The target was a DUF5666 domain-containing protein from an unclassified Aureimonas, possibly just one domain of it, and the starting design was a 90-residue minibinder. All structures here were predicted, and every change in binding was a computational model's judgment of those structures, not a measurement.

Target sequence: MTTPSQIDVSTLREGDVVTVRGKIIEMGKAGPLVSIDTLNPDPSGAFHHSRLDIVSVEPHPLKVGDRVLRGTSEVNIRAIAGEWAWTTWPNSESGAVSRLSDLVRA

Starting design: MIRTVTFLGEEYEIDLDLDPKWLIKDGKKEPIGMRKNGNKYEVVILLTKKEFKLLEEEPEKTIKKLLSLTQKMEKALIDAGIIKPEEILN

Predicted starting complex, target first:
Amino acid sequence: MTTPSQIDVSTLREGDVVTVRGKIIEMGKAGPLVSIDTLNPDPSGAFHHSRLDIVSVEPHPLKVGDRVLRGTSEVNIRAIAGEWAWTTWPNSESGAVSRLSDLVRA
Amino acid sequence: MIRTVTFLGEEYEIDLDLDPKWLIKDGKKEPIGMRKNGNKYEVVILLTKKEFKLLEEEPEKTIKKLLSLTQKMEKALIDAGIIKPEEILN
């Protein structure tokens, strides 16, 4: 049995992969039918996060071009090698070497 | 206030009243220094266009070199008594 985690949806970003909990509501002839909507379905076919039981998040990895925070400074990732990145201020050739784990998505 | 820093075997000046604080030798700004980030400090490096091209073409080699340079600058600033190790932004 998986213990639900507290997901802070304000930290989610486009491209993040989420795992949602579903419930088997019917055993159909072609296999089980699974409901992932904890409320009524969205008629448009998209689900607002409040309708889903999101149990885990795989954040999109930081990549070149991402805007991030290093300490109090907003910087752009200009290059990545292993656990390290070169980051610069916006519109600047000045920058610093940053450990990726110390960067926060902006 | 102007202080002396020994970095890579050479003596430089650094003006503690500026931010960023670039190393200066013979009145010329060097492309490496220190800046304030909140209540901490970080080494800052200015790359030329050629160095940016190298960064794009050989990111692993270039970042390793910049990391080494950063660490040596941090040590130089600590040895000069300008910053304490706990004042460096992680």
């Amino acid at each position: 049995m998986t213990t639900p985690s507290q997901i802070d949806v304000s930290t989610l970003r486009e491209g993040d992969v989420v795992t949602v909990r579903g419930k088997i509501i019917e055993m159909g002839k072609a296999g089980p039918l699974v409901s992932i909507d904890t409320l009524n379905p969205d008629p448009s076919g998209a689900f607002h996060h409040s309708r889903l039981d999101i149990v885990s998040v795989e954040p999109h990895p930081l990549k070149v071009g991402d805007r991030v925070l290093r300490g109090t400074s907003e910087v752009n990732i200009r290059a990545i090698a292993g656990e390290w990145a070169w980051t610069t201020w916006p519109n600047s050739e000045s920058g610093a070497v940053s450990r990726l784990s110390d960067l926060v998505r902006a | 206030m102007i202080r002396t820093v020994t970095f890579l075997g050479e003596e430089y000046e650094i003006d503690l009243d500026l931010d960023p604080k670039w190393l200066i030798k013979d009145g010329k700004k060097e492309p490496i220094g220190m800046r304030k980030n909140g209540n901490k400090y970080e080494v800052v490096i200015l790359l030329t266009k050629k160095e940016f091209k190298l960064l794009e073409e050989e990111p692993e080699k270039t970042i390793k070199k910049l990391l080494s340079l950063t660490q040596k600058m941090e040590k130089a600033l600590i040895d000069a008594g300008i910053i304490k190790p706990e004042e460096i932004l992680n």

The binder's fourth strand and the loop after it ran alongside the target, with backbone hydrogen bonds from I45 to target G95 and from L47 to target E93. Binder I45, L47, L55, I63 and L66 gathered around target W86, while L67 reached target W84 and V97. In a more polar patch, binder R35, N37 and G38 hydrogen-bonded to the target's R70 to S73 stretch, and E42 formed a salt bridge with target R70.

## Mutant 1: R35->L, N37->E, I45->L, N90->W

In the binder's third strand, R35 had hydrogen-bonded to target S73 and rested against W89, and N37 had bonded to target T72, S73 and the R70 backbone. I45 had touched target W86, and the terminal N90 had made a backbone bond to target R70. Together, these substitutions were predicted to weaken binding greatly.

L35 lost the bond to target S73, and E37 held target T72 and S73 but not the R70 backbone. L45 kept the old contacts, W90 lay against target R70 and D102, and binder L89 left the surface. A disturbed polar patch may have been responsible, though no single substitution could be blamed.

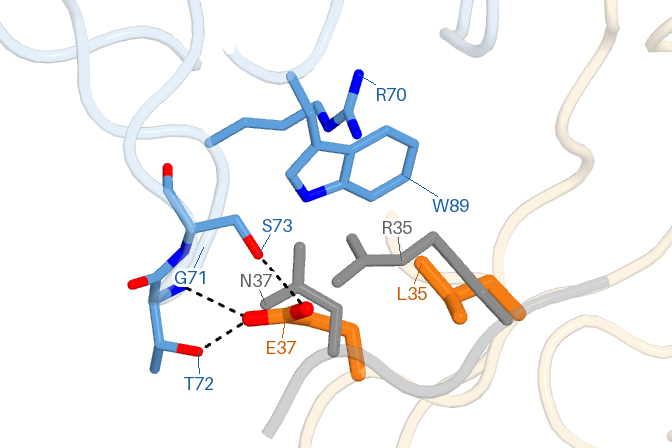
N37->E and R35->L near target R70, T72, S73 and W89, with old side chains in gray, new ones in orange and target residues in blue. In every panel, a dashed line is a polar contact in that particular model; the discussion ignores those that don't recur across predictions.

## Mutant 2: N37->H, F52->L, L67->K, L89->V

Besides N37, this mutant changed F52 in the first helix, which had touched target R78, T88 and E93. L67 in the second helix had covered target W84 and V97, and L89 in the tail had met target R70 and G71. The modelled interaction became far weaker.

H37 no longer bonded to target T72 or S73, L52 reached only target E93, and V89 merely grazed target R70. K67 brought a charge to a hydrophobic spot, and binder L47 lost its backbone bond to target E93. Any of these could have contributed.

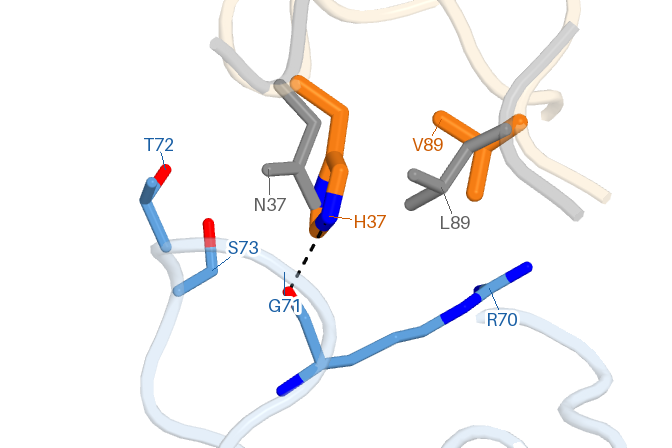
N37->H and L89->V beside target R70, G71, T72 and S73.

## Mutant 3: D79->E

Binder D79, in the second helix, had no lasting contact with the target. Predicted binding was essentially unchanged. E79 also stayed clear, so a slightly longer side chain of the same charge presumably had little to affect.

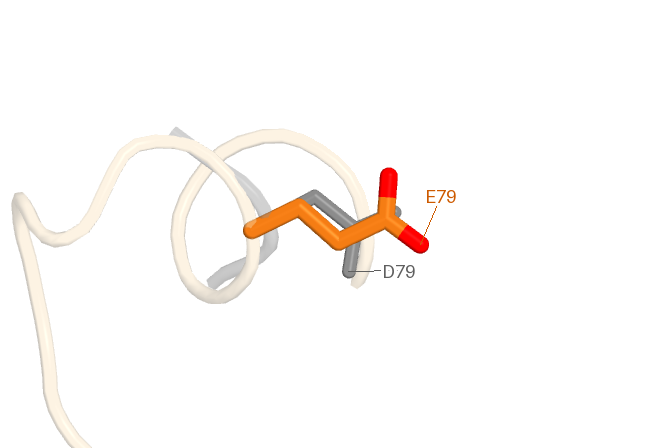
D79->E, with no target residue near enough to draw.

## Mutant 4: E60->Y

Binder E60, early in the second helix, had rested against target A81. By the model, the mutant was about as likely to bind as the starting design. Y60 kept that contact and added target G82, hydrogen-bonding to its backbone, while binder L89 gained a backbone bond to target R70. These extra contacts brought no evident benefit, and the substitution was not kept.

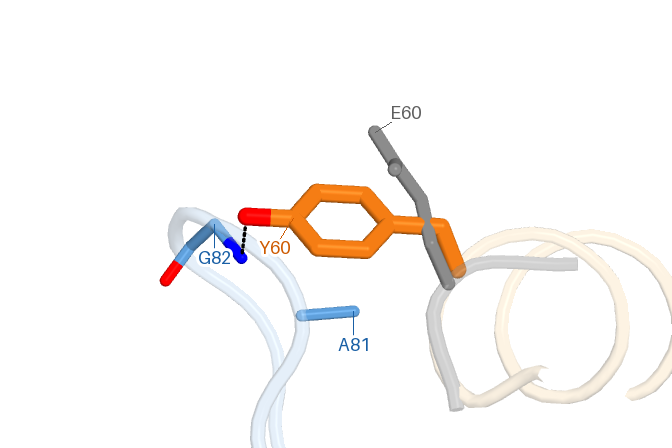
E60->Y next to target A81 and G82.

## Mutant 5: L46->Q

Binder L46, in the fourth strand, had lain against target E93. The modelled interaction stayed about the same. Q46 only brushed target E93 and S94, suggesting that this side chain mattered little despite sitting between two residues paired with the target's backbone.

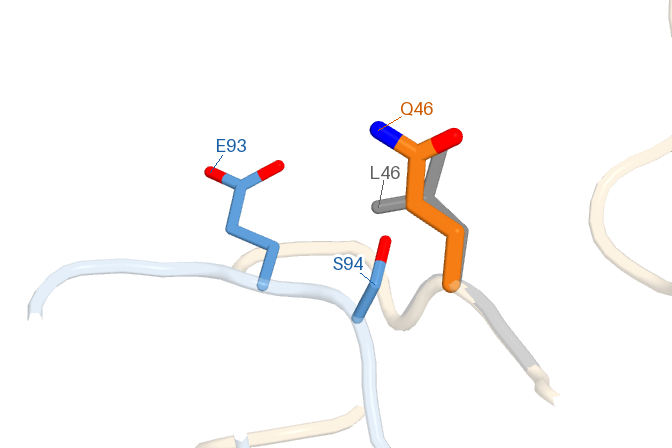
L46->Q alongside target E93 and S94.

## Mutant 6: L47->W

Binder L47 had pressed against target W86 while its backbone bonded to that of target E93. Tryptophan here was predicted to weaken binding sharply.

W47 kept both interactions, and binder L89 gained a backbone bond to target R70, so the contacts did not explain the loss. Possibly the large indole ring fitted poorly among the binder side chains already crowded around target W86.

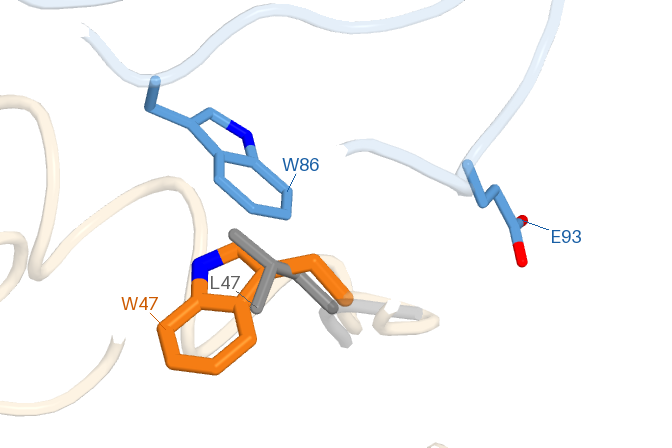
L47->W with target W86 and E93.

## Mutant 7: E60->L

This mutant returned to binder E60 and its contact with target A81. The model saw no real difference in binding. L60 touched the same alanine, and with glutamate, tyrosine and leucine all faring alike, the position appeared tolerant. The starting design remained the working design.

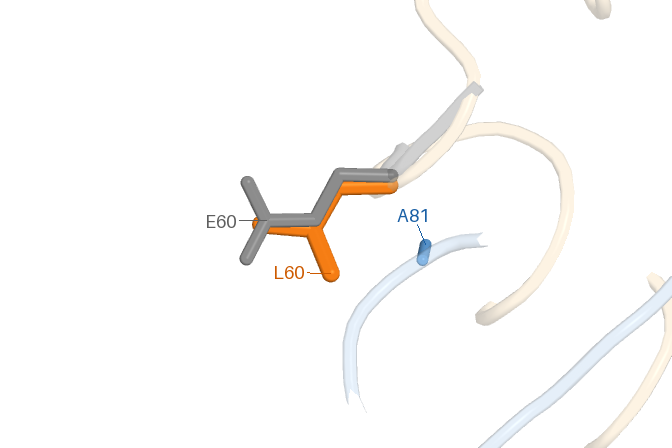
E60->L beside target A81.

## Mutant 8: F52->N

The ring of binder F52 had sat among target R78, T88 and E93. With asparagine, the design was more likely to bind, by the model, and it became the working design.

N52 traded the ring's contacts for a hydrogen bond to target E93. A compact amide probably suited these charged and polar neighbours better than a phenyl ring did. Binder L89 also gained a backbone bond to target R70, but that had appeared in mutants 4 and 6 without any predicted gain.

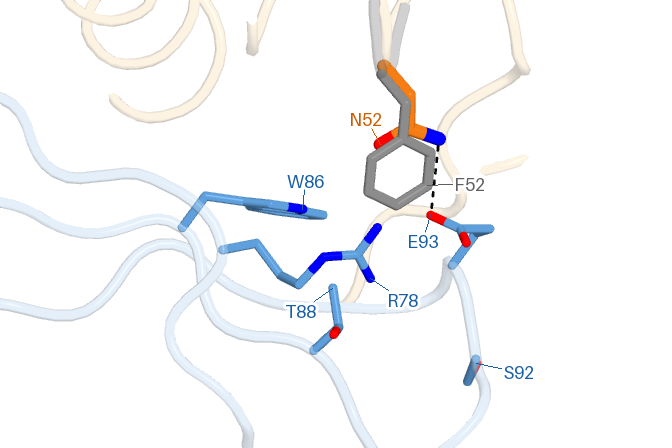
F52->N among target R78, W86, T88, S92 and E93.

## Mutant 9: E42->A, L55->R, I63->N, L67->V

Binder E42 had supplied the salt bridge to target R70, and L55 had touched target A79 and W86. I63 had spanned target A79, I80, A81, A85 and W86, with L67 against target W84 and V97. This combination was far less likely to bind, by the model.

The binder could not be placed reliably, so new contacts were unknown. Removing the salt bridge while putting charged and polar groups into the hydrophobic cluster plausibly undermined both parts of the interface.

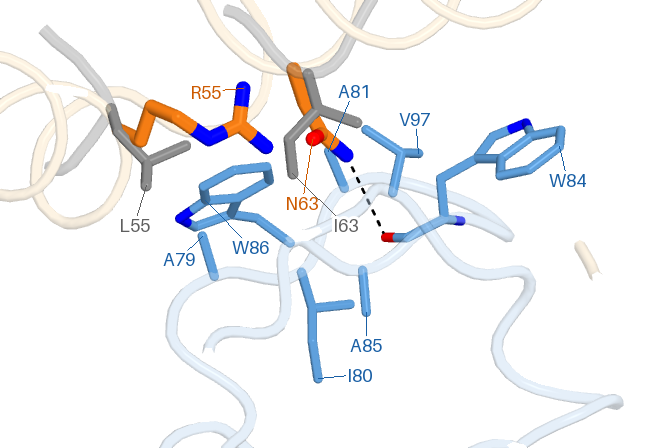
I63->N and L55->R with target A79, I80, A81, W84, A85, W86 and V97.

## Mutant 10: D19->E

Binder D19 lay in a loop without a persistent target contact. The substitution left predicted binding much as it was, and was not kept. E19 remained off the interface. Elsewhere, binder E42 picked up target W89 and R35 lost its bond to target S73, with no apparent net effect.

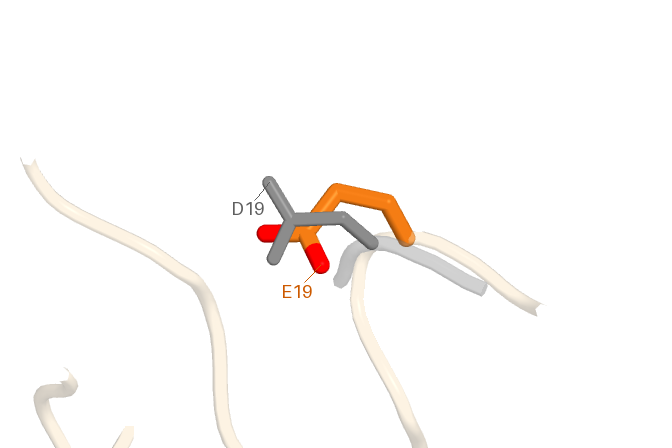
D19->E, too far from the target for any of its residues to be drawn.

## Mutant 11: E30->Q, L55->V, M73->L, D79->E

Of these binder residues, only L55 in the first helix had engaged the target, at A79 and W86. E30 lay in a loop, and M73 and D79 in the second helix. The modelled interaction got stronger, and all four substitutions entered the working design.

V55 kept target W86 but let go of A79, and the other three stayed off the target. Binder L46 gained contact with target S94, K49 with target E93, and N52 with target R78. The smaller valine may have let the first helix settle closer, but it was never tested alone, and the distant substitutions could have acted through the binder's fold.

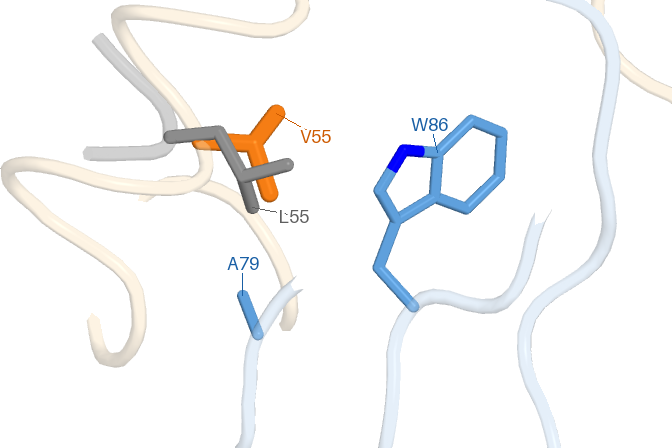
L55->V near target A79 and W86.

## Mutant 12: L47->M, E56->Q, L66->I, T70->V

In the working design, binder L47 and L66 both touched target W86, E56 formed a salt bridge with target R78, and T70 grazed target V97. These substitutions were predicted to weaken binding and were dropped.

M47 still met target W86, but its backbone bonded to target S94 instead of E93. Q56 touched target R78 without the charge pairing, I66 shifted to target V97, and V70 made no lasting contact. Binder L46, N52 and I63 also lost contacts. Even conservative changes seemed to loosen the fit, though their shares could not be separated.

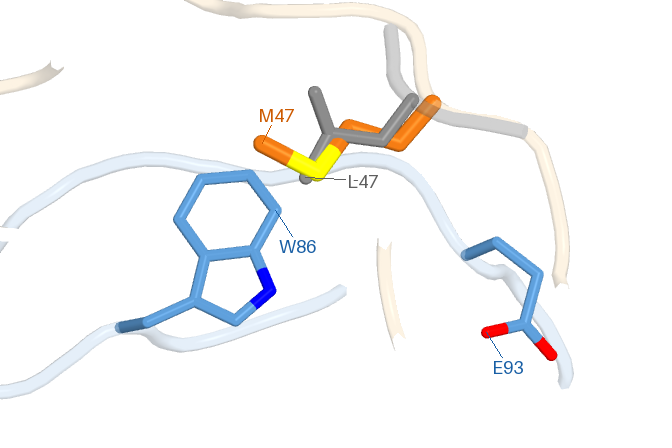
L47->M with target W86 and E93.

## Mutant 13: E42->Y, L46->V, N52->R, L67->M

Binder E42 had paired with target R70, L46 had touched target S94, and L67 had covered target W84 and V97. N52 by now lay against target R78 and hydrogen-bonded to target W86 and E93, including the E93 backbone. The modelled interaction weakened greatly.

Y42 lay against target R70, W89 and A96 but could form no salt bridge. R52 made one with target E93 while giving up the bonds to target W86 and the E93 backbone. V46 and M67 kept similar contacts, but binder R35, G38 and K49 lost some of theirs. The new interactions probably did not make up for the specific polar ones removed.

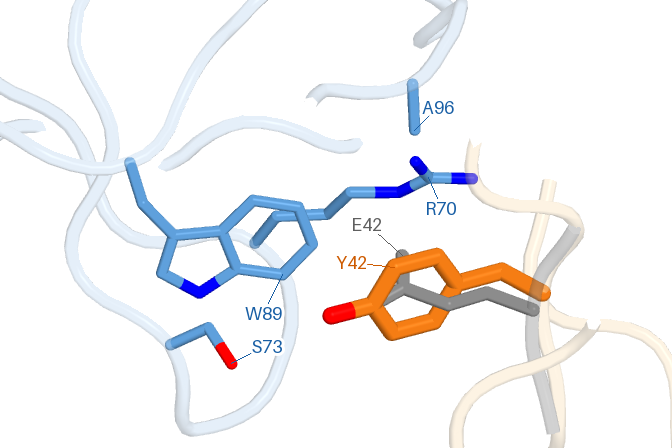
E42->Y among target R70, S73, W89 and A96.

## Mutant 14: R35->L

Binder R35, bonded to target S73 and resting on target W89, was now changed alone. By the model, binding was neither more nor less likely, and arginine was retained.

L35 kept target W89 but lost the S73 bond, and binder G38 lost its bond to target T72. Both bonds therefore looked dispensable here. This also suggested that R35->L alone had not caused the decline in mutant 1, although the background differed.

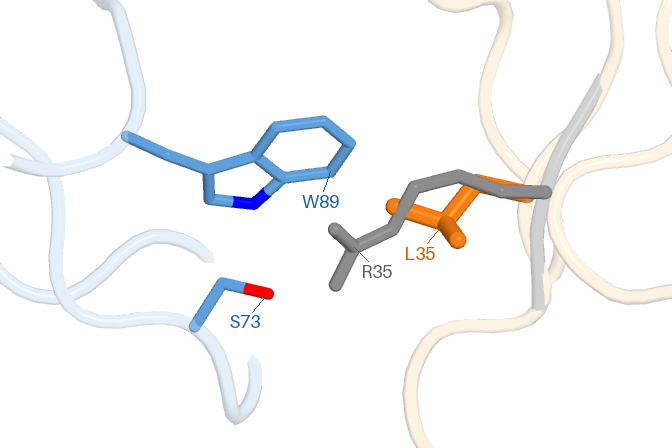
R35->L beside target S73 and W89.

## Mutant 15: N90->H

The binder's last residue, N90, only skimmed target R70 and D102 in the working design. Predicted binding held roughly steady, and the substitution was not kept. H90 made backbone hydrogen bonds to target R70 and R99, while binder G38 lost its bond to target T72. Bonds from a probably mobile chain end may be worth little.

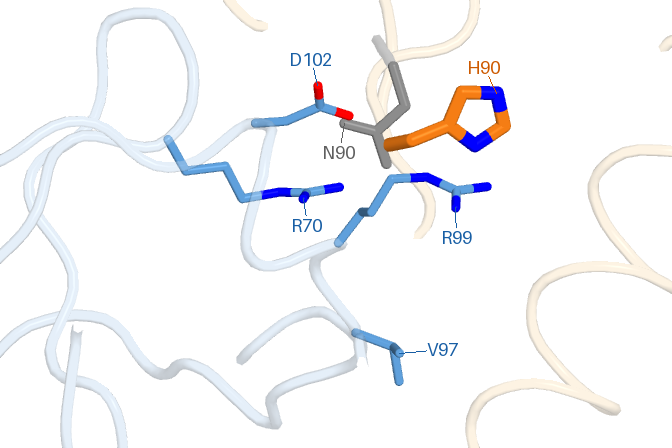
N90->H near target R70, V97, R99 and D102.

## Mutant 16: R35->Y, G38->Q, E56->G, P59->M

Binder R35 had contacted target S73 and W89, the backbone of G38 had bonded to target T72, and E56 had paired with target R78. P59, in the second helix, had lightly touched target A79, I80 and A81. The mutant was much less likely to bind, by the model.

No trustworthy arrangement of the complex emerged. Glycine removed the charge needed for the salt bridge, and replacing a loop glycine and a proline may have altered the binder's shape, but the cause remained unresolved.

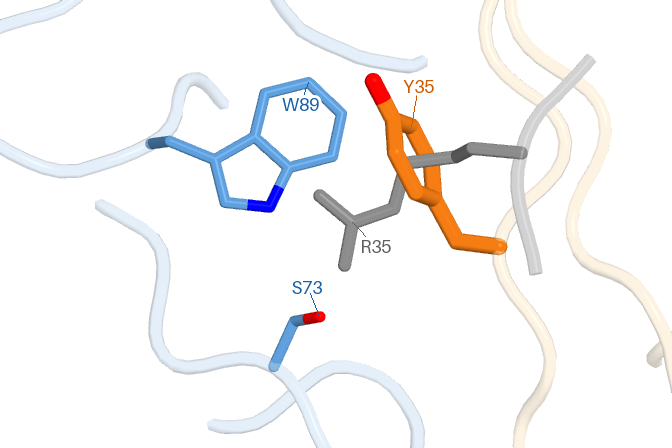
R35->Y near target S73 and W89, with the mutant laid onto the earlier design's pose.

## The final design

The best design was mutant 11, carrying E30->Q, F52->N, L55->V, M73->L and D79->E. Its interface was modelled with confidence, and it was predicted to bind far more strongly than the starting design.

Final sequence: MIRTVTFLGEEYEIDLDLDPKWLIKDGKKQPIGMRKNGNKYEVVILLTKKENKLVEEEPEKTIKKLLSLTQKLEKALIEAGIIKPEEILN

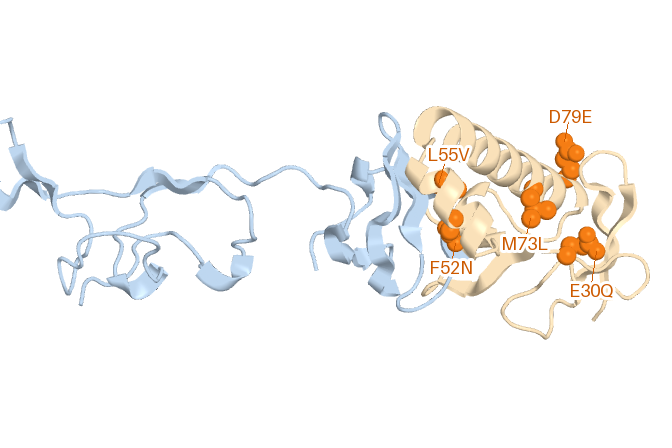
The whole final complex, with the target in pale blue, the binder in pale orange and side chains that differ from the start as orange spheres.

## What this target wants from a binder

The predictions favored a binder strand paired with the backbone of target G95 and E93, backed by aliphatic side chains around target W86, W84 and V97. In the binder, these were I45, L47, V55, I63, L66 and L67. At binder position 52, beside target R78 and E93, a compact hydrogen-bonding asparagine gave the only predicted gain traced to a single substitution.

The model also favored designs that kept binder N37 against target T72 and S73, and the glutamates at 42 and 56 opposite target R70 and R78, although these were only ever changed in combination. Binder positions 35, 46, 60 and 90 tolerated the single substitutions tried, and extra contacts at 60 and 90 earned nothing. The predictions argued most directly against tryptophan at binder position 47 and, with less certainty, against charged or polar residues in the hydrophobic cluster or removal of those two salt bridges.